# Designing a nanobody against the SGF29 C-terminal domain-containing protein of Nesidiocoris tenuis

Target: MSVKELTTILENIKRGASGWELRPLEALTPERPYPILELEYVSPTVVYALVQEKDADDEEDIFKIRLPKRASRVLRPEDVVAYNSTPHLWFHIVFRRKIGRSYDIIFF

Starting nanobody, numbered sequentially along the chain: QLQLVESGGGLVQAGGSLRLSCTASGSTYNMGWFRQGPGKEREFVAVIIWSDGSIYYVDSVKGRFTISRDNAKNTLYLQMNSLKSEDTAVYYCAAASIENFYYAYWGKGTRVTVSS

Here is the predicted structure of the unmutated complex.
Amino acid sequence: MSVKELTTILENIKRGASGWELRPLEALTPERPYPILELEYVSPTVVYALVQEKDADDEEDIFKIRLPKRASRVLRPEDVVAYNSTPHLWFHIVFRRKIGRSYDIIFF
Amino acid sequence: QLQLVESGGGLVQAGGSLRLSCTASGSTYNMGWFRQGPGKEREFVAVIIWSDGSIYYVDSVKGRFTISRDNAKNTLYLQMNSLKSEDTAVYYCAAASIENFYYAYWGKGTRVTVSS
Repeated sequence: MSVKELTTILENIKRGASGWELRPLEALTPERPYPILELEYVSPTVVYALVQEKDADDEEDIFKIRLPKRASRVLRPEDVVAYNSTPHLWFHIVFRRKIGRSYDIIFF
Repeated sequence: QLQLVESGGGLVQAGGSLRLSCTASGSTYNMGWFRQGPGKEREFVAVIIWSDGSIYYVDSVKGRFTISRDNAKNTLYLQMNSLKSEDTAVYYCAAASIENFYYAYWGKGTRVTVSS
């Protein structure tokens, strides 16, 4: 990925995540930490996380996932603004596996 | 209320090793190490997940650094082997607040200088 391409991606992220494709949590490769590039606050129970697929040849393969409700409920609009202001201290999400009807997810 | 105290930094030749320590009182947080090199942003290095002991590293240190925890001593360690000049940085111990998606507690840092 060239410096110009990365700059363009980061500029698009700063404009918000509303235009990115939504994918289910199962789209994440199990046990792989994904930096949360940006958060999008919609409501107290709906927050999206913007991530990028690194194993694909398409370095611009960015998509959003819906955070579990428990994670969304602890995030306020001001927390999301603060998070998006510090892009080098990204939290990570790890999808580990589906356990019955639930998902084993780690944040760090 | 959580106090983090780092130690073990110093001057070391390239190819050498250092072990950093971080003492924390009674923690149930995900604990990890960050570093800030000269003229650079602070970056993630390694983390231990409190609930199950899972460990994750930044790619640049995989195979060279090992994070571990001694629960009896409430101490987090970072064993750094095969050190390179690019590992020169102030290393910080940190504890994550999962509820607010930020690292709520930081130590004051310990300096590591790798001479070529």

All structures and binding changes here are computed predictions, unconfirmed by measurement.

## Round 1: alanine 96 to threonine

Q: Is this mutation in the binder's CDR3 loop a help, a hindrance, or neither?

A: Neither, by prediction. Ala96 rests against target Phe91, whereas threonine finds no steady partner, suggesting a dispensable contact. The starting design remains the template, the best design so far.

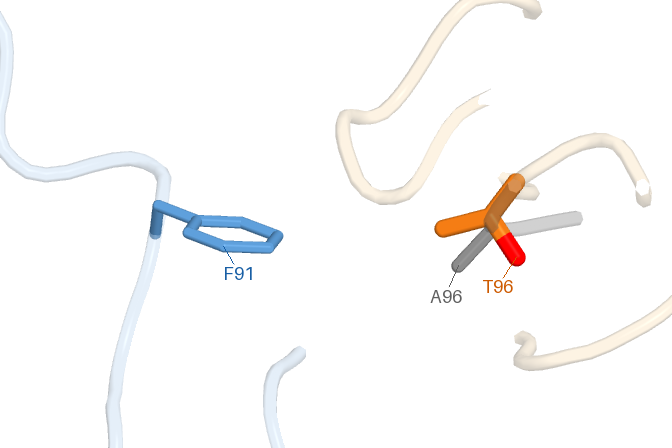
Alanine 96 to threonine near target Phe91, with the old side chain gray, the new orange and target residues blue. These views use one predicted model apiece and draw its polar contacts as dashes; the discussion ignores those that don't recur across predictions.

## Round 2: tyrosine 102 to lysine, tyrosine 103 to valine

Q: Which direction does binding move?

A: Nowhere; predicted binding stays about flat, and the template stands. Valine gives up target Phe91 and Phe108, while lysine approaches the like charge of target Arg76. The contacts do not clearly explain this tolerance.

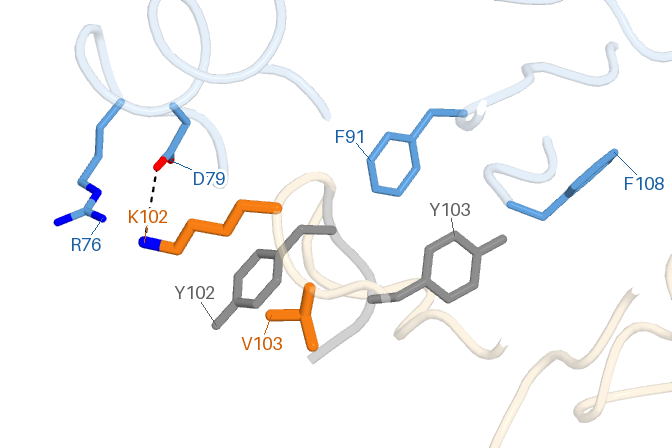
Tyrosine 102 to lysine and tyrosine 103 to valine, with target Arg76, Phe91 and Phe108.

## Round 3: phenylalanine 101 to serine, tyrosine 102 to leucine

Q: Does this pair make a better or a worse binder?

A: A better one, as modelled. Tyr102 only grazes target Phe91; in a shifted pose, leucine nestles among target Leu75, Asp79, Tyr83 and Phe91. Position 101 trades hydrophobic packing for a backbone hydrogen bond to target Trp90. Leucine plausibly suits this largely nonpolar patch, though either mutation could contribute. Both enter the template.

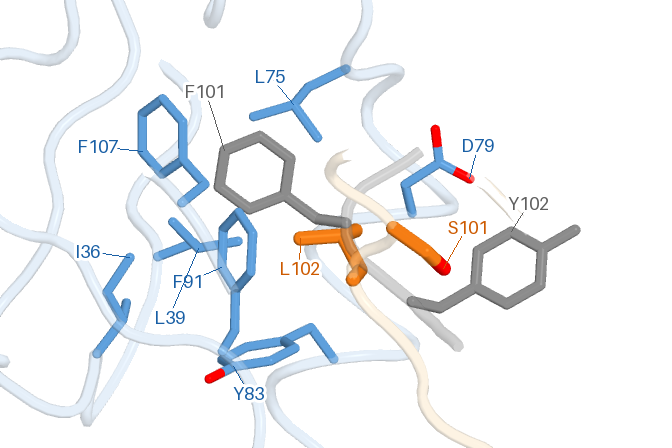
Phenylalanine 101 to serine and tyrosine 102 to leucine, with target Leu75, Tyr83 and Phe91.

## Round 4: isoleucine 49 to tyrosine

Q: Does binding get worse or better with this CDR2 mutation?

A: Far worse, the prediction says. Ile49 lies against target strand residues Ile106 and Phe108. With tyrosine, the binder cannot be reliably placed, perhaps because the rigid, polar-tipped ring fits poorly. Isoleucine stays.

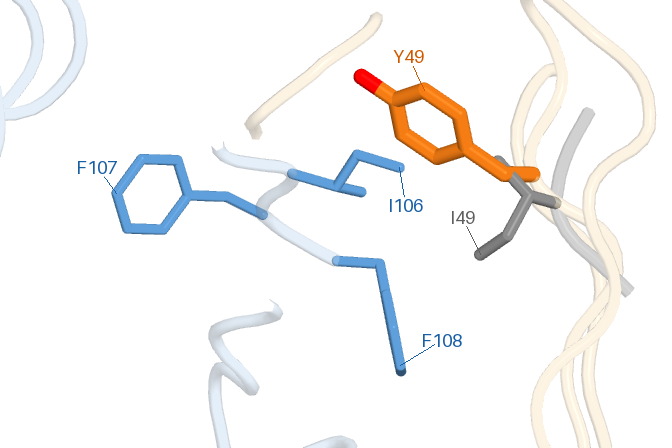
Isoleucine 49 to tyrosine, with target Ile106, Phe107 and Phe108.

## Round 5: tyrosine 56 to asparagine

Q: What is your verdict: help, hindrance, or neither?

A: A large predicted hindrance. Tyr56 hydrogen-bonds to target Glu31 and covers target Pro33, Val94 and Ile106. Asparagine is probably too short to do both jobs, and no dependable pose emerges. Tyrosine stays.

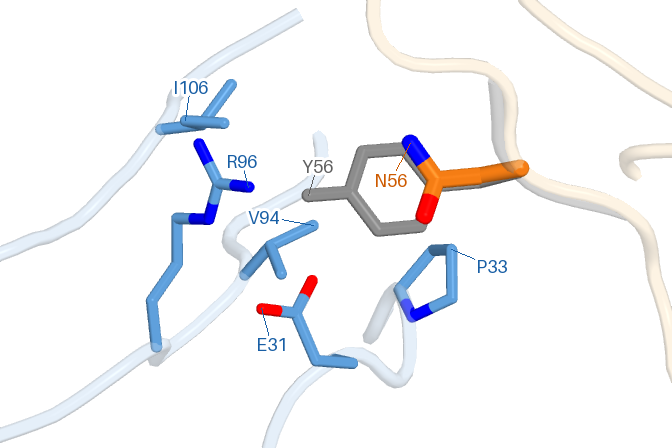
Tyrosine 56 to asparagine, overlaid on the template's pose, with target Glu31, Pro33 and Val94.

## Round 6: valine 47 to leucine, alanine 104 to phenylalanine

Q: Which way does binding go?

A: Downward, by prediction. Leu47 keeps valine's contact with target Phe108, and position 104 moves there from target Trp90. The pose shifts, and binder Asn30 loses its hydrogen bond to the target Phe107 backbone. Crowding is a possible cause; neither mutation is kept.

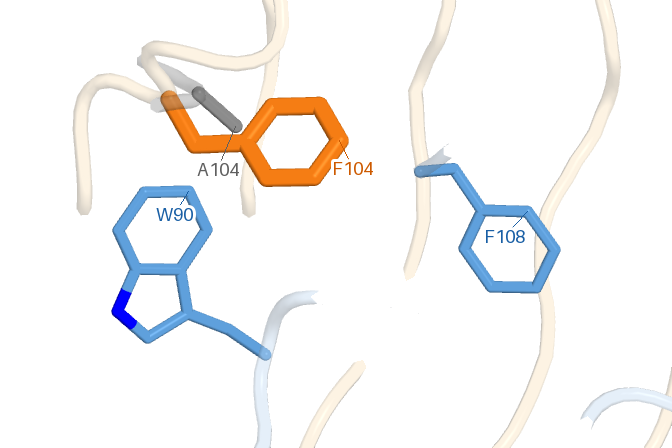
Alanine 104 to phenylalanine, with target Trp90 and Phe108.

## Round 7: aspartate 52 to glutamate, tyrosine 56 to arginine

Q: Is this a better or a worse binder?

A: A far worse one, as computed. The template pairs Asp52 with target Arg96 in a salt bridge, while the variant has no reliable pose. Losing the aromatic ring or adding positive charge near target Arg96 may be responsible, though glutamate could share the blame. Both are dropped.

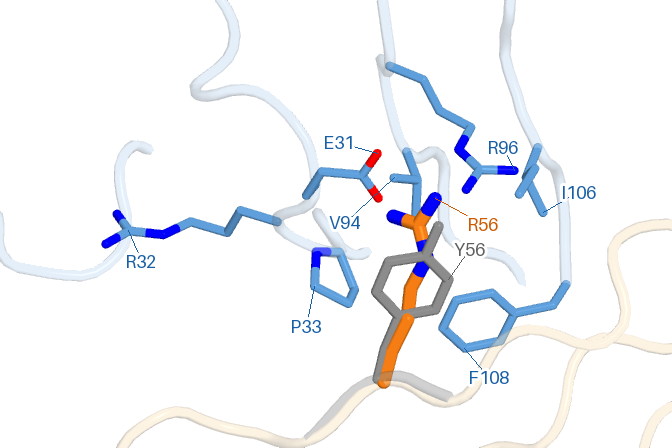
Tyrosine 56 to arginine, overlaid on the template's pose, with target Glu31, Pro33 and Arg96.

## Round 8: isoleucine 49 to alanine, serine 101 to methionine

Q: Can you tell whether binding worsens or improves?

A: It is predicted to worsen greatly. Alanine keeps target Ile106 but loses target Phe108. Methionine reaches target Val74, Phe91 and Phe107, yet the pose shifts and binder Phe34 leaves target Trp90 and His92. The new packing apparently cannot repay the losses, so the template stands.

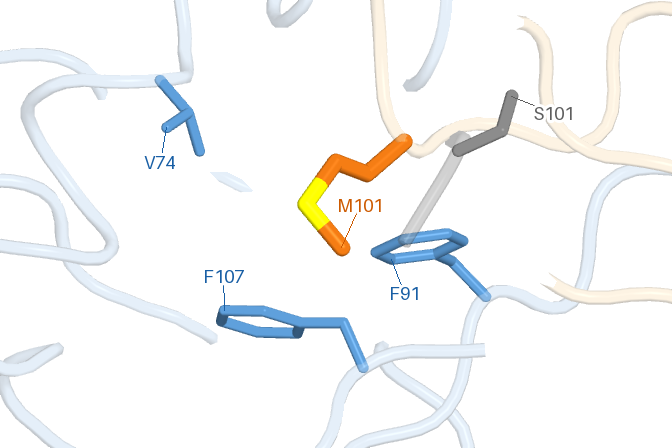
Serine 101 to methionine, with target Val74, Phe91 and Phe107.

## Round 9: asparagine 30 to tryptophan, asparagine 100 to phenylalanine

Q: Do these mutations help, hinder, or do neither?

A: They are predicted to help. Asn100 contacts only target Phe107; phenylalanine also reaches target Arg70, Ala71, Val74 and Ile105, plausibly burying nonpolar surface between helix and strand. In CDR1, Trp30 retains target Phe108 but forfeits the hydrogen bond to the target backbone. Both enter the template, their shares of the gain unresolved.

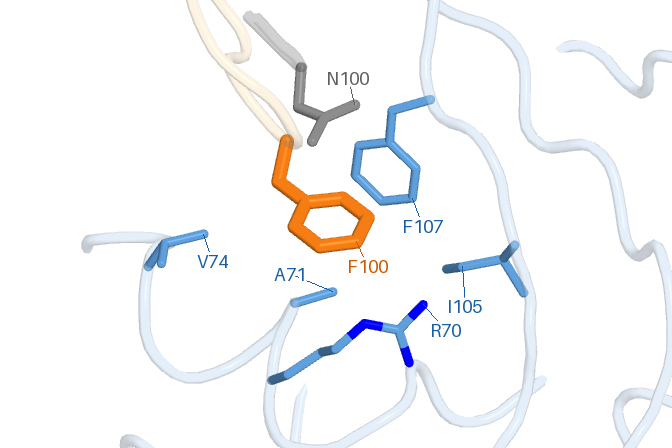
Asparagine 100 to phenylalanine, with target Arg70, Ala71, Val74, Ile105 and Phe107.

## Round 10: tyrosine 29 to leucine, tyrosine 56 to asparagine

Q: Where does binding move with this pair?

A: Downward, as modelled. Asn56 hydrogen-bonds to the target Glu31 backbone and touches target Pro33, but loses target Val94, Ile106 and Phe108. Binder Tyr29 has little contact to lose, so position 56 is the likelier cause, echoing round 5. Neither is kept.

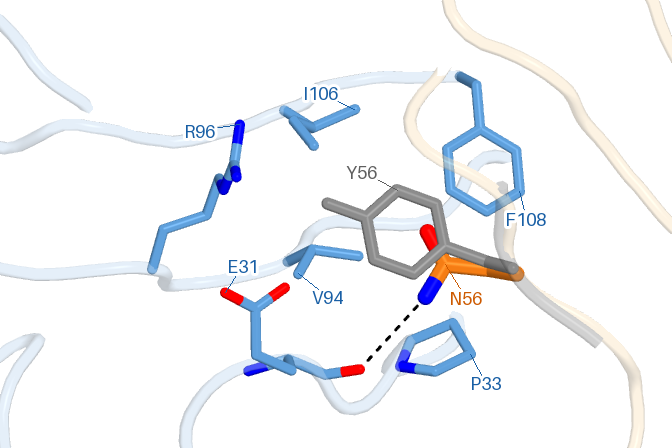
Tyrosine 56 to asparagine, with target Glu31, Pro33, Val94 and Phe108.

## Round 11: serine 54 to tyrosine, tyrosine 103 to valine

Q: Would you assess this binder as better or worse?

A: Neither; predicted binding stays comparable. Tyr54 leans on target Arg96 and Ile106 and hydrogen-bonds to the arginine, but binder Asp52 loses its salt bridge and position 103 its hydrogen bond to target Asp79. Gains and losses may cancel. The template stands.

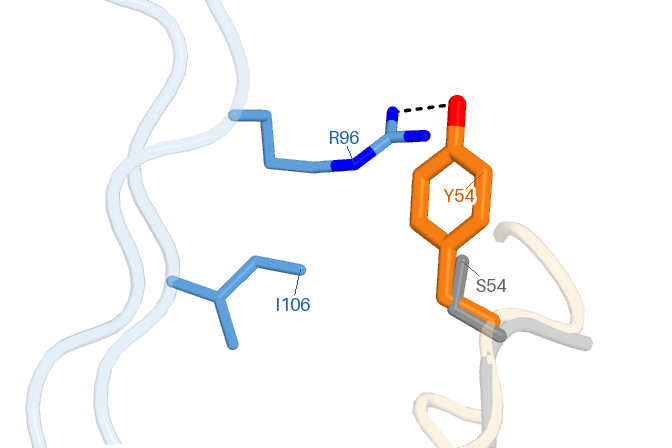
Serine 54 to tyrosine, with target Arg96 and Ile106.

## Round 12: tyrosine 103 to asparagine

Q: Does binding get worse or better?

A: Most likely neither, by prediction. Asparagine only brushes target Asp79 and Phe91, so tyrosine's hydrogen bond to that aspartate seems to add little, perhaps because water can replace it. The template is unchanged.

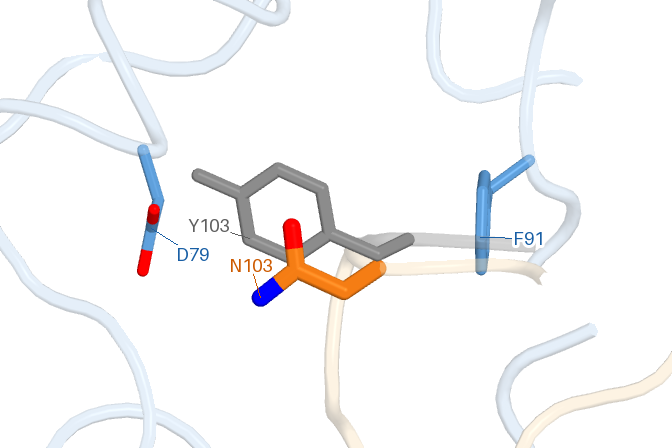
Tyrosine 103 to asparagine, with target Asp79 and Phe91.

## Round 13: tryptophan 30 to phenylalanine, leucine 102 to glycine

Q: Is this pair a help, a hindrance, or neither?

A: A large computed hindrance. Phe30 keeps target Phe108 and adds target Phe91, but glycine has no side chain to replace leucine against target Leu39, Leu75, Asp79 and Tyr83. Vacating that patch probably drives the loss. Both are dropped.

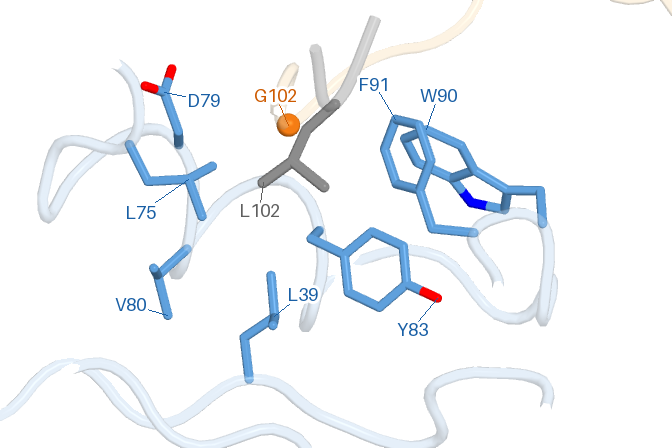
Leucine 102 to glycine, with target Leu39, Leu75, Asp79 and Tyr83.

## Round 14: aspartate 52 to asparagine, serine 101 to phenylalanine

Q: Which direction does binding take?

A: Downward, the prediction says. Neutral Asn52 loses the salt bridge to target Arg96. Phe101 reaches target Val74 and Phe107, but the pose shifts and binder Phe100 leaves target Arg70, Ala71 and Val74, suggesting that the neighboring rings compete. The template stands.

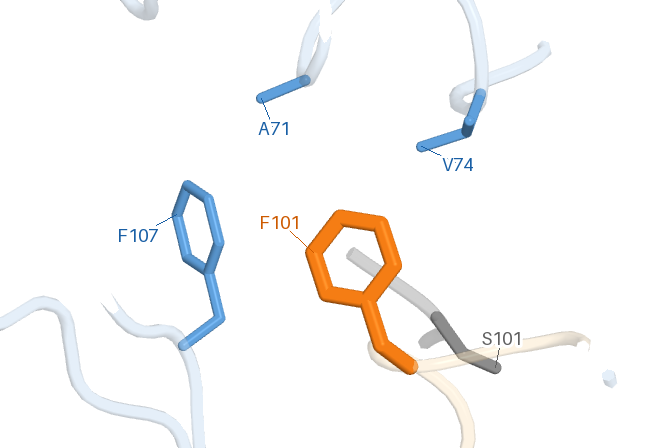
Serine 101 to phenylalanine, with target Ala71, Val74 and Phe107.

## Round 15: isoleucine 49 to tryptophan, tyrosine 56 to methionine

Q: Does the binder become better or worse?

A: Worse, as modelled. Tryptophan, despite its size, still contacts only target Ile106. Methionine preserves most of tyrosine's packing but loses target Ile106 and the hydrogen bond to target Glu31. Either mutation could be responsible, and neither is kept.

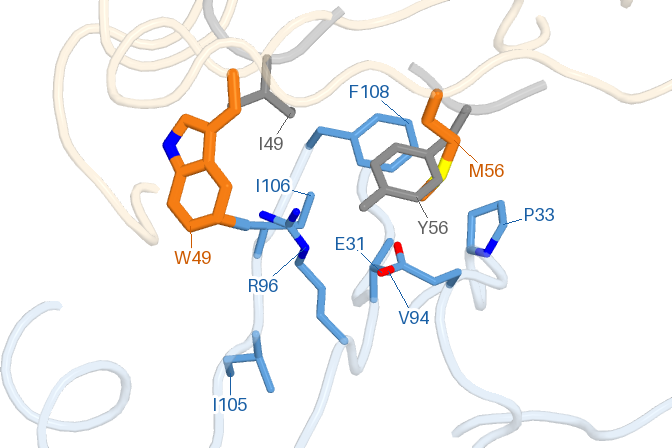
Isoleucine 49 to tryptophan and tyrosine 56 to methionine, with target Glu31, Ile106 and Phe108.

## Round 16: tyrosine 29 to phenylalanine, tyrosine 103 to leucine

Q: Is binding worse or better in this variant?

A: Neither is expected. Position 29 skims target Phe107 with either ring, and Leu103 lets go of target Asp79, again suggesting that both binder positions are peripheral. The template is unchanged.

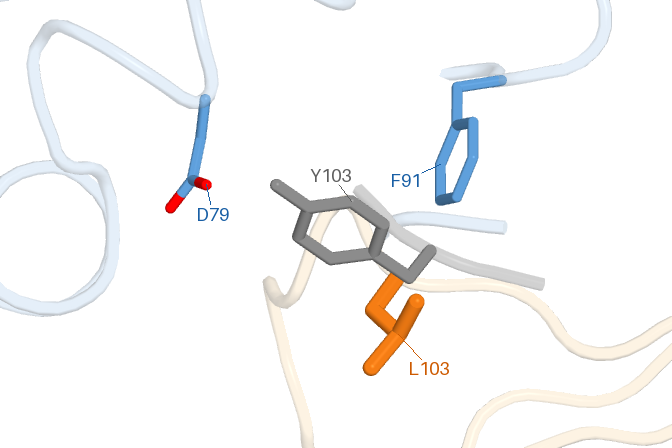
Tyrosine 103 to leucine, with target Asp79 and Phe91.

## Round 17: leucine 102 to tyrosine

Q: Does this reversion help, hinder, or do neither?

A: It hinders greatly, by prediction. Tyrosine abandons target Leu39, Leu75, Asp79 and Tyr83, and binder Phe100 also loses its helix contacts. This lone mutation isolates leucine's importance; the site probably cannot accommodate the longer, polar-tipped ring. Leucine stays.

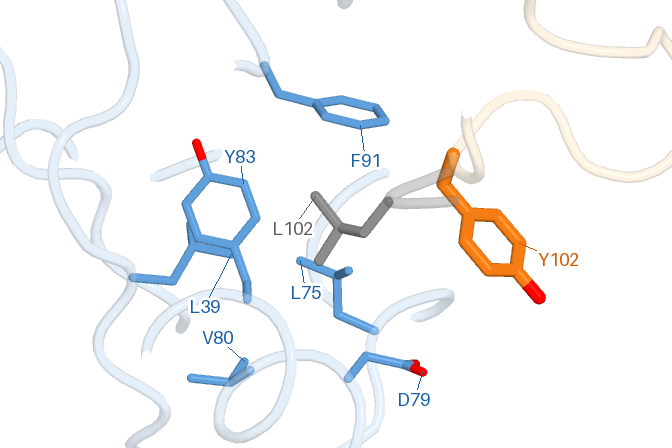
Leucine 102 to tyrosine, with target Leu39, Leu75, Tyr83 and Phe91.

## Round 18: alanine 104 to leucine

Q: Which way does binding move?

A: Upward, as computed. Alanine scarcely reaches target Phe91, whereas leucine settles against it, plausibly filling a hydrophobic gap. Binder Phe34 and Arg42 gain packing with target Trp90, and binder Ile49 regains target Phe108, although binder Tyr103 releases target Asp79. Leucine enters the template.

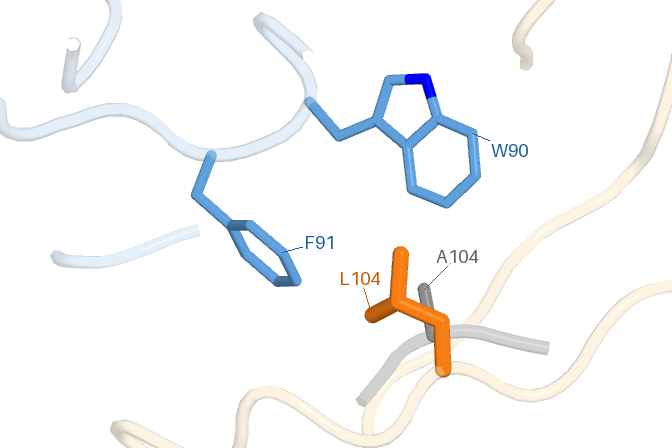
Alanine 104 to leucine, with target Trp90 and Phe91.

## What the target wants

The best design carries Trp30, Phe100, Ser101, Leu102 and Leu104. It has a confidently modelled interface and is predicted to bind far better than the start.

Its sequence: QLQLVESGGGLVQAGGSLRLSCTASGSTYWMGWFRQGPGKEREFVAVIIWSDGSIYYVDSVKGRFTISRDNAKNTLYLQMNSLKSEDTAVYYCAAASIEFSLYLYWGKGTRVTVSS

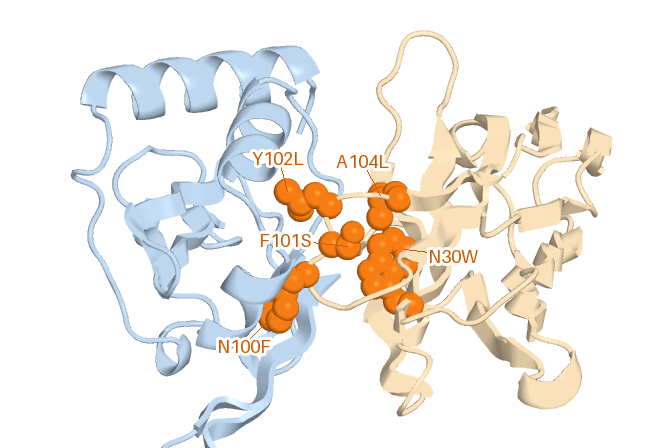
The whole complex, target pale blue and binder pale orange, with side chains that differ from the start as orange spheres.

The predictions favor well-fitted hydrophobic side chains in the binder's CDR3: leucine at 102 against target Leu39, Leu75 and Tyr83, leucine at 104 against target Phe91, and phenylalanine at 100, introduced together with Trp30, between target helix and strand. In CDR2 they favor medium-sized Ile49 against target Ile106 and Phe108, and Tyr56, which combines broad packing with a hydrogen bond to target Glu31. Binder Asp52 pairs with target Arg96, though other contacts may substitute.

Binder position 103 tolerates varied side chains, and 29 appears peripheral. The predictions argue against glycine or tyrosine at 102, aromatic rings at 49 and the tested replacements of Tyr56. Paired mutations also cast doubt on alanine at 49, phenylalanine at 104 and bulk at 101, where new contacts come with a shifted pose and weaker predicted binding.